# Side-chain swaps in a nanobody designed against acylphosphatase

Target, acylphosphatase: MKRVSMIVSGQVQGVGFRYYVQDIAEDMRITGWVRNLPDGTVEIDAEGKTDVLETFIRTISNTRQGAIQVRNVHVQEKEVCGYSIFTIRRD

Starting nanobody, numbered sequentially along the chain: QVQLVESGGGMVQPGGSLRLSCAASGFPFRYADMSWVRRAPGKGPEWVSTISGIDGRTSYAESVEGRFTISRDNAKNTLYLQMNSLKPEDTALYYCAKSEVLGYILVYYYWGQGTQVTVSS

Co-folded model of the target and the binder:
Amino acid sequence: MKRVSMIVSGQVQGVGFRYYVQDIAEDMRITGWVRNLPDGTVEIDAEGKTDVLETFIRTISNTRQGAIQVRNVHVQEKEVCGYSIFTIRRD
Amino acid sequence: QVQLVESGGGMVQPGGSLRLSCAASGFPFRYADMSWVRRAPGKGPEWVSTISGIDGRTSYAESVEGRFTISRDNAKNTLYLQMNSLKPEDTALYYCAKSEVLGYILVYYYWGQGTQVTVSS
Repeated sequence: MKRVSMIVSGQVQGVGFRYYVQDIAEDMRITGWVRNLPDGTVEIDAEGKTDVLETFIRTISNTRQGAIQVRNVHVQEKEVCGYSIFTIRRD
Repeated sequence: QVQLVESGGGMVQPGGSLRLSCAASGFPFRYADMSWVRRAPGKGPEWVSTISGIDGRTSYAESVEGRFTISRDNAKNTLYLQMNSLKPEDTALYYCAKSEVLGYILVYYYWGQGTQVTVSS
């Protein structure tokens, strides 16, 4: 099990990206959350099995769907904390 | 297991210099693209500089070009950032990152806690 914090930059707010991330996370059994940040980026906190989490990062990073355009991603490893579901956070 | 350990931060006056170091282990360092990225308090990550593992080419953010120099020592698995002519706006927590191109985008991976640089009178 691993956990990462991701900061995703690009055309990622107001284009359905958070819902896309939630759909992918649920399909892959990744737990955690996603939220918009005031600077126009999206923050993802994700927890899962190591190899699944690495695939999740690649899938999110290479997203080109509709108006969604990921430009770069910052990934920081964190200690596992035991998320049970994947949610969209409003704040 | 991958590790990146940043060091060399501190407090300096405007116009001062610092040299940051990043000790790397757990991956083939000499082939990795390595970057410095900084975070000011309450702000998102800001890319500073990258050095290519393949050809050693360097690149810099416009705000630091001419003042900062990225370098690496592959024999010591160590990344460096020489910071000259420091300004208050350079105040941040500095991280080294392994950077990769995934498809058409750049991804930065961090394992360390960073090293604090504070520039004030």

All structures and outcomes here were predicted by computer, and none was measured.

## 1. Tyr108Thr and Tyr109Ser

With Tyr108Thr and Tyr109Ser in the nanobody's CDR3 loop, predicted binding was far weaker than for the starting design, which remained the incumbent. Tyr108 had made backbone hydrogen bonds with target Val73 and Val75 while resting against His74, and Tyr109 had leaned on target Val75. Such backbone pairing is how one β-strand joins another. With small polar side chains replacing the rings, the nanobody could not be placed reliably, so no new contacts could be read.

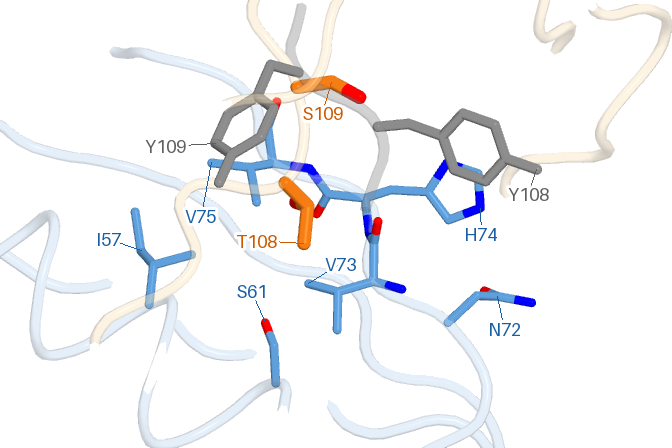
Tyr108Thr and Tyr109Ser overlaid on the incumbent's pose near target Val73, His74 and Val75, with old side chains gray, new ones orange and target residues blue. Each close-up shows one of several predicted models, with close polar atoms joined by dashes; the text counts only contacts that most of the models share.

## 2. Tyr108Arg and Tyr109Phe

The pair Tyr108Arg and Tyr109Phe scored far below the incumbent and gave no dependable binding geometry. Phenylalanine preserved the ring that had touched target Val75, whereas arginine put a flexible, charged chain where a ring had met target His74. Arginine was the more drastic swap, but its effect was not isolated.

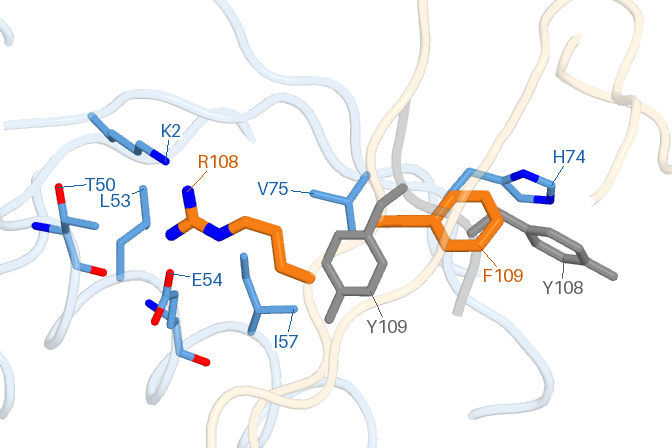
Tyr108Arg and Tyr109Phe superimposed on the incumbent's pose, with target Ile57, His74 and Val75.

## 3. Gly103Thr and Ile105Asn

Together, Gly103Thr and Ile105Asn left predicted binding about the same, and the incumbent stayed. Gly103 in CDR3 had hydrogen-bonded through its backbone to target Asn62, which threonine only grazed. Ile105 had lain against target Ser61, Val70, Arg71 and Asn72; asparagine kept the Arg71 contact and bonded to the backbone of Ser61.

Elsewhere in the loop, Leu102 reached target Asn62, Leu106 paired its backbone with target Arg71, and Tyr109 met target Ile57. Gains and losses may have roughly cancelled.

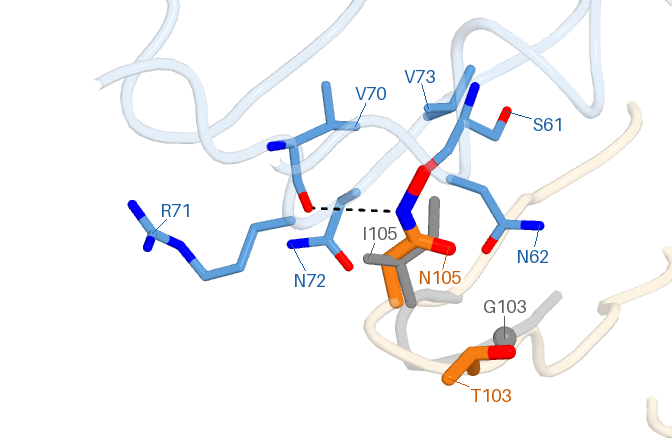
Ile105Asn and Gly103Thr beside target Ser61, Asn62, Val70 and Arg71.

## 4. Gly103Thr

On its own, Gly103Thr was predicted to weaken binding. The placement was too uncertain to show what became of the bond to target Asn62. Glycine can adopt backbone angles that other residues find costly, and the loop may have relied on that freedom. The comparison also suggested that Ile105Asn had offset a penalty from threonine in variant 3, so a neutral pair need not consist of neutral swaps.

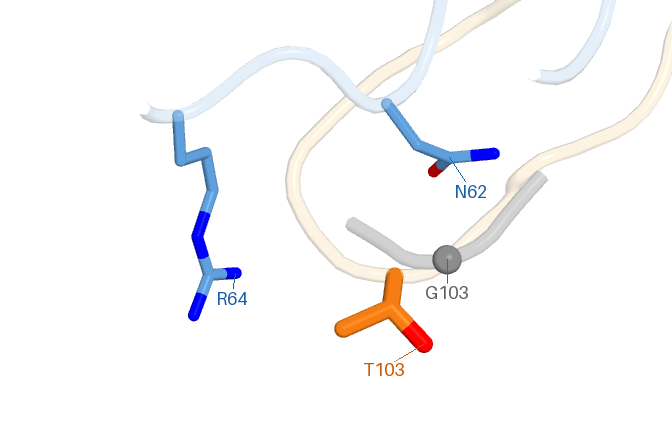
Gly103Thr laid over the incumbent's pose near target Asn62 and Arg64.

## 5. Gly103Met and Tyr109Thr

The predicted effect of Gly103Met with Tyr109Thr was strongly negative. A long side chain replaced the glycine that had bonded to target Asn62, and a short one replaced the ring on target Val75. No trustworthy complex emerged. Reduced loop freedom and lost packing were both plausible causes.

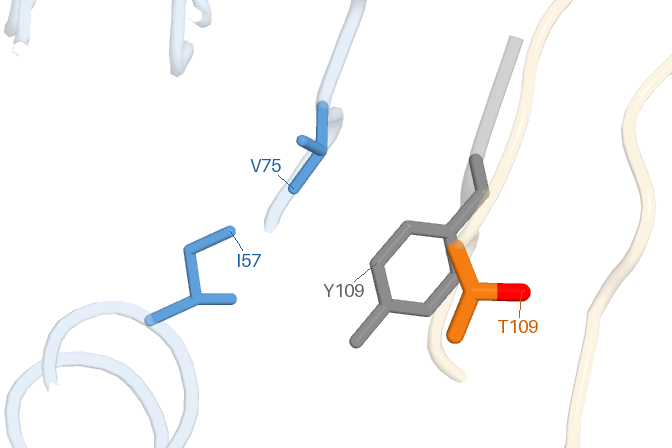
Tyr109Thr placed on the incumbent's pose beside target Ile57 and Val75.

## 6. Tyr108Arg and Tyr109Leu

A variant carrying Tyr108Arg and Tyr109Leu was predicted to bind far worse. The tyrosines had covered target His74 and Val75, but their replacements could not be located with confidence. As in variant 2, keeping position 109 hydrophobic was not enough alongside Arg108. That cast suspicion on the shared arginine without clearing either partner.

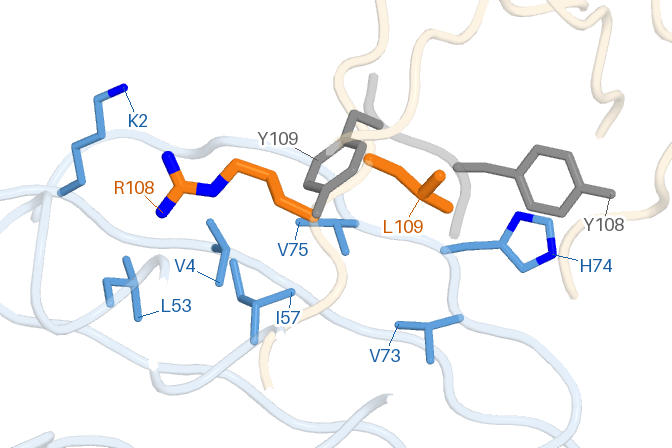
Tyr108Arg and Tyr109Leu overlaid on the incumbent's pose near target Ile57, Val73, His74 and Val75.

## 7. Gly103Asp and Tyr109Arg

Combining Gly103Asp and Tyr109Arg made predicted binding much weaker, so the starting design was still the incumbent. Charges arrived at the glycine next to target Asn62 and at the position facing nonpolar target Val75. Burying a charge without a partner is costly, but with no reliable structure for this variant, that explanation remained a guess.

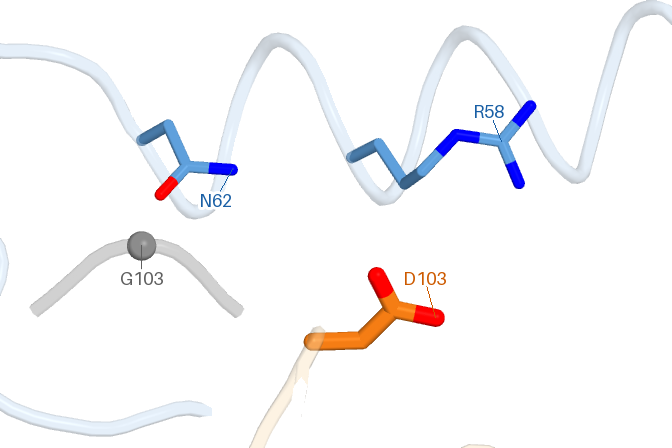
Gly103Asp superimposed on the incumbent's pose, with target Arg58 and Asn62.

## 8. Leu106Asn

The CDR3 swap Leu106Asn was predicted to strengthen binding, and this variant became the incumbent. Leucine had paired its backbone with target Val73 without any steady side-chain contact. Asparagine kept that pairing, extended it to target Arg71 and hydrogen-bonded to target Asn72, although the neighbouring Ile105 lost its packing against Arg71. The added polar contacts along the target strand seemed to outweigh that loss.

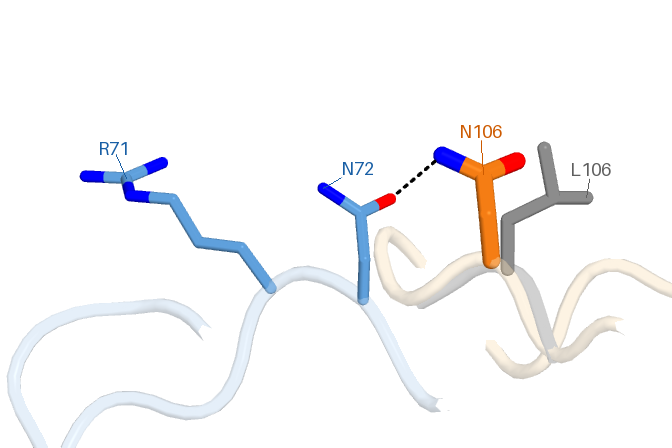
Leu106Asn next to target Arg71 and Asn72.

## 9. Asn106Thr and Tyr108Thr

With Asn106Thr and Tyr108Thr, the nanobody scored below the new incumbent. Thr106 held on to target Val73 but gave up the bonds to Arg71 and Asn72. Thr108 retained its backbone pairing yet no longer covered target His74, which also lost its hydrogen bond from binder Tyr110. Ile105 regained contact with target Arg71, evidently without making up the difference. Either swap could have accounted for the decline.

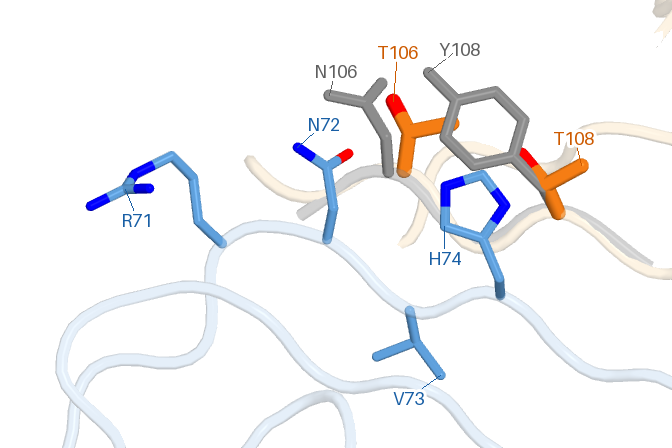
Tyr108Thr and Asn106Thr along target Arg71, Asn72, Val73 and His74.

## 10. Asn106Asp and Tyr110Asp

Introducing Asn106Asp and Tyr110Asp had a large negative predicted effect. Aspartate resembles asparagine in shape, but its charged side chain cannot donate a hydrogen bond, and position 106 lost its links to target Arg71 and Asn72.

At the end of CDR3, Tyr110 had touched target His74 and Gln76 and paired with the backbone of Val75 and Glu77. Asp110 kept only the Val75 and Gln76 contacts. The strand pairing thus frayed at each end, which probably contributed to the drop.

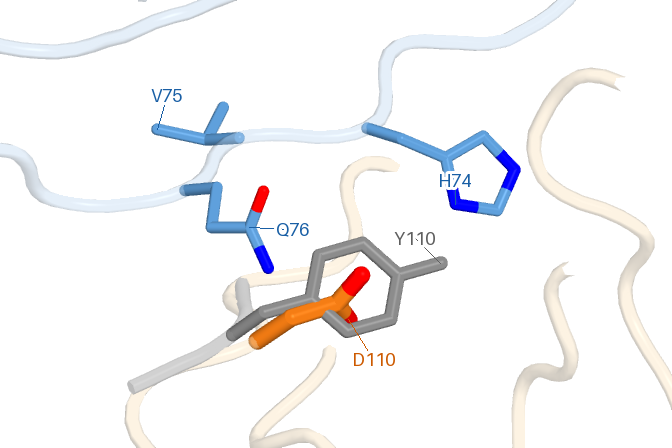
Tyr110Asp beside target His74, Val75 and Gln76.

## 11. Ile105Gln and Tyr109Val

Predicted binding was far weaker after Ile105Gln and Tyr109Val. In the incumbent, Ile105 rested on target Val70 and Tyr109 on target Val75, but the variant had no convincing bound arrangement to compare. Every replacement of Tyr109 had fared badly, though always with a second swap that could have been responsible.

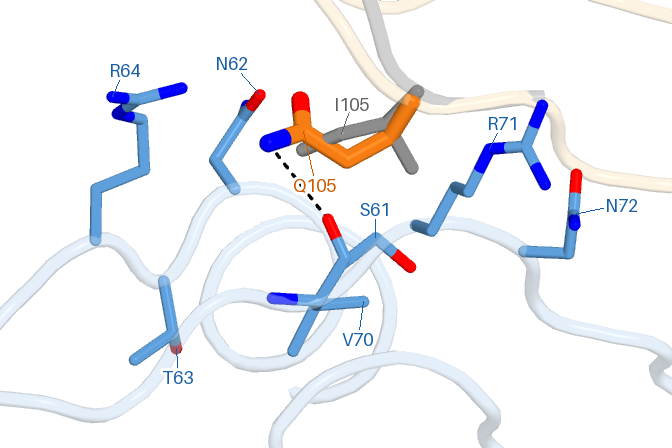
Ile105Gln among target Ser61, Asn62, Val70 and Arg71.

## 12. Ile105Ser

Ile105Ser scored far above the incumbent and was carried forward with Asn106. Where isoleucine had simply touched target Val70, serine hydrogen-bonded to the backbones of target Ser61 and Val70 and nestled against Val70 and Arg71. Binder Tyr104 also gained contact with target Arg64.

A small hydroxyl-bearing side chain apparently suited this spot between a target helix and strand, where backbone groups were available as partners. Asparagine had reached the same Ser61 backbone in variant 3. A site occupied by a hydrophobic residue can still offer unused polar contacts.

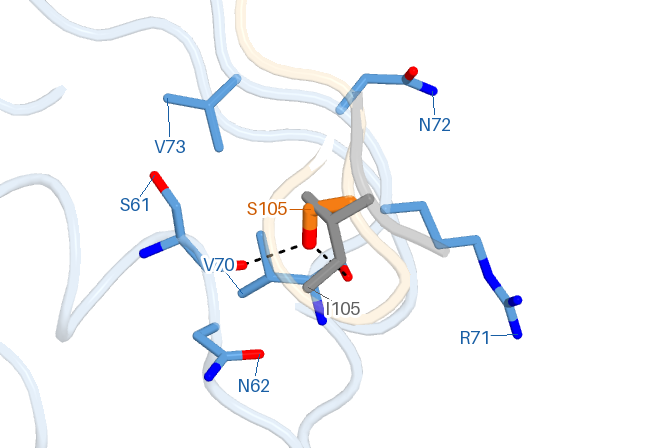
Ile105Ser with target Ser61, Val70, Arg71 and their neighbours.

## 13. Tyr108Val

The single swap Tyr108Val was predicted to weaken binding greatly. Valine preserved the backbone bonds to target Val73 and Val75 and even touched His74. The losses appeared at its neighbours, as Asn106 stopped bonding to target Asn72 and Tyr110 to target His74. The broad ring may have held this stretch in position in a way that valine could not, a reading consistent with the variants containing threonine or arginine here.

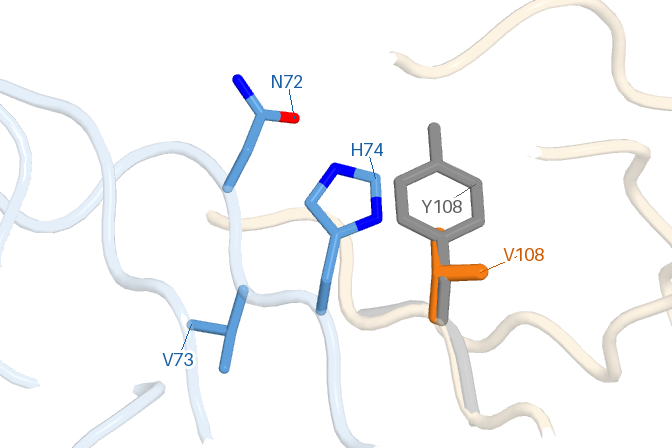
Tyr108Val against target Asn72, Val73 and His74.

## 14. Tyr31Asp and Tyr110Thr

The variant with Tyr31Asp and Tyr110Thr was predicted to bind better, and both swaps entered the incumbent. Position 31, in CDR1, had no lasting contact with the target before or after. Thr110 surrendered the tyrosine's contacts with target His74 and Gln76, kept the backbone pairing with Val75 and Glu77, and added a hydrogen bond to the Val75 backbone.

Threonine favors strands and holds its hydroxyl close to the main chain, which could have suited this position. Neither swap was tried alone, however, so an indirect contribution from Asp31 remained possible.

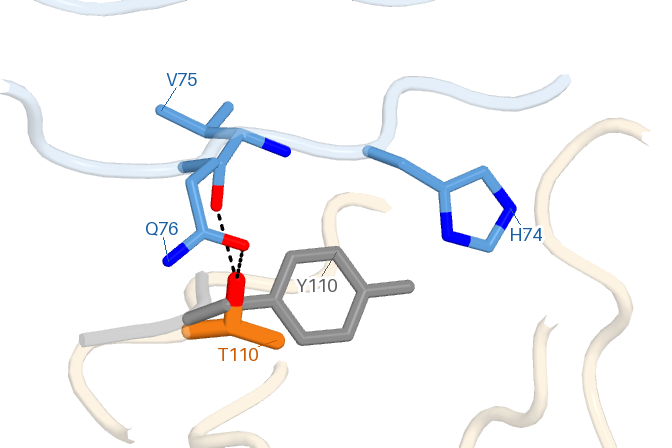
Tyr110Thr alongside target His74, Val75 and Gln76.

## 15. Asn106Ile

Asn106Ile scored far below the incumbent. Both residues paired with the backbone of target Arg71 and Val73, and the incumbent's asparagine no longer showed a steady bond to Asn72, so the local contacts did not explain the result. Farther away, Thr110 lost its bonds to target Val75, framework Pro45 left target Ile7, and framework Trp111 gained contact with target His74. The branched isoleucine may have shifted how the whole nanobody sat.

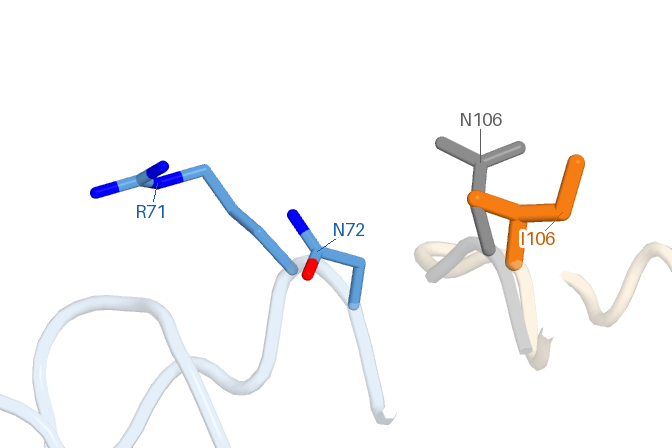
Asn106Ile near target Arg71 and Asn72.

## 16. Tyr104Met and Asn106Tyr

The predicted effect of Tyr104Met with Asn106Tyr was roughly neutral, and neither was kept. Methionine lay against target Arg64 as the tyrosine had, and Tyr106 maintained the backbone pairing with target Arg71 and Val73. Position 106 could therefore hold a large residue, at least alongside Met104, which argued against bulk alone as isoleucine's problem.

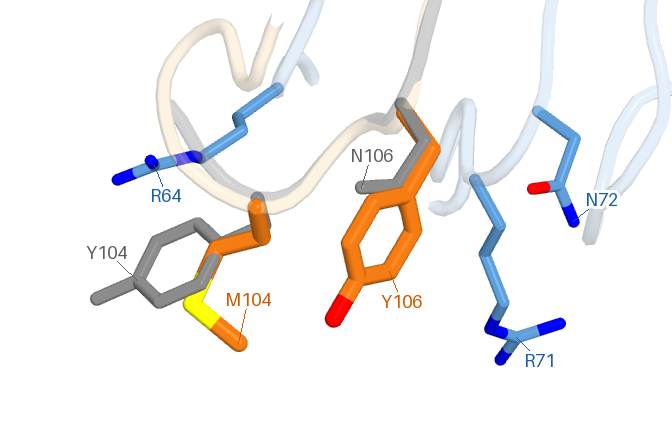
Asn106Tyr and Tyr104Met with target Arg64, Arg71 and Asn72.

## The best design and what the target favored

Variant 14 was the best overall. It carried Tyr31Asp, Ile105Ser, Leu106Asn and Tyr110Thr, had a confidently modelled interface, and was predicted to bind far better than the start.

Its sequence: QVQLVESGGGMVQPGGSLRLSCAASGFPFRDADMSWVRRAPGKGPEWVSTISGIDGRTSYAESVEGRFTISRDNAKNTLYLQMNSLKPEDTALYYCAKSEVLGYSNVYYTWGQGTQVTVSS

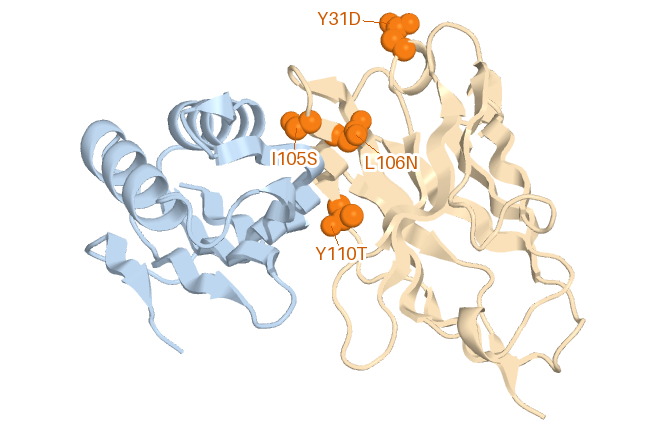
The whole final complex, with the target pale blue, the nanobody pale orange and the side chains that differ from the start as orange spheres.

The predictions favored a CDR3 that ran as a strand alongside target Arg71 to Glu77, paired through the backbones of binder residues 106, 108 and 110. Binder Val107, Tyr108 and Tyr109 covered target Val73, His74 and Val75, respectively. From the framework, Val37 and Pro45 also met target His74, and Trp111 bonded to target Glu77. Earlier in the loop, Glu100 formed a salt bridge with target Arg58, Leu102 rested on that same arginine, and Tyr104 lay against target Arg64.

Single swaps gave the clearest predicted preferences: glycine at 103, a small hydrogen-bonding serine at 105, asparagine over leucine or isoleucine at 106, and the aromatic tyrosine at 108. Paired swaps supported, less firmly, keeping tyrosine at 109 and using threonine at 110 together with Asp31.

The predictions disfavored adding a side chain at 103, shrinking the ring at 108 or placing a β-branched residue at 106. Charged residues at 103, 106 and 108 to 110 also appeared only in much weaker-scoring pairs. Overall, the modelled target favored short polar side chains where they could reach its backbone, with aromatic cover kept over His74 and Val75.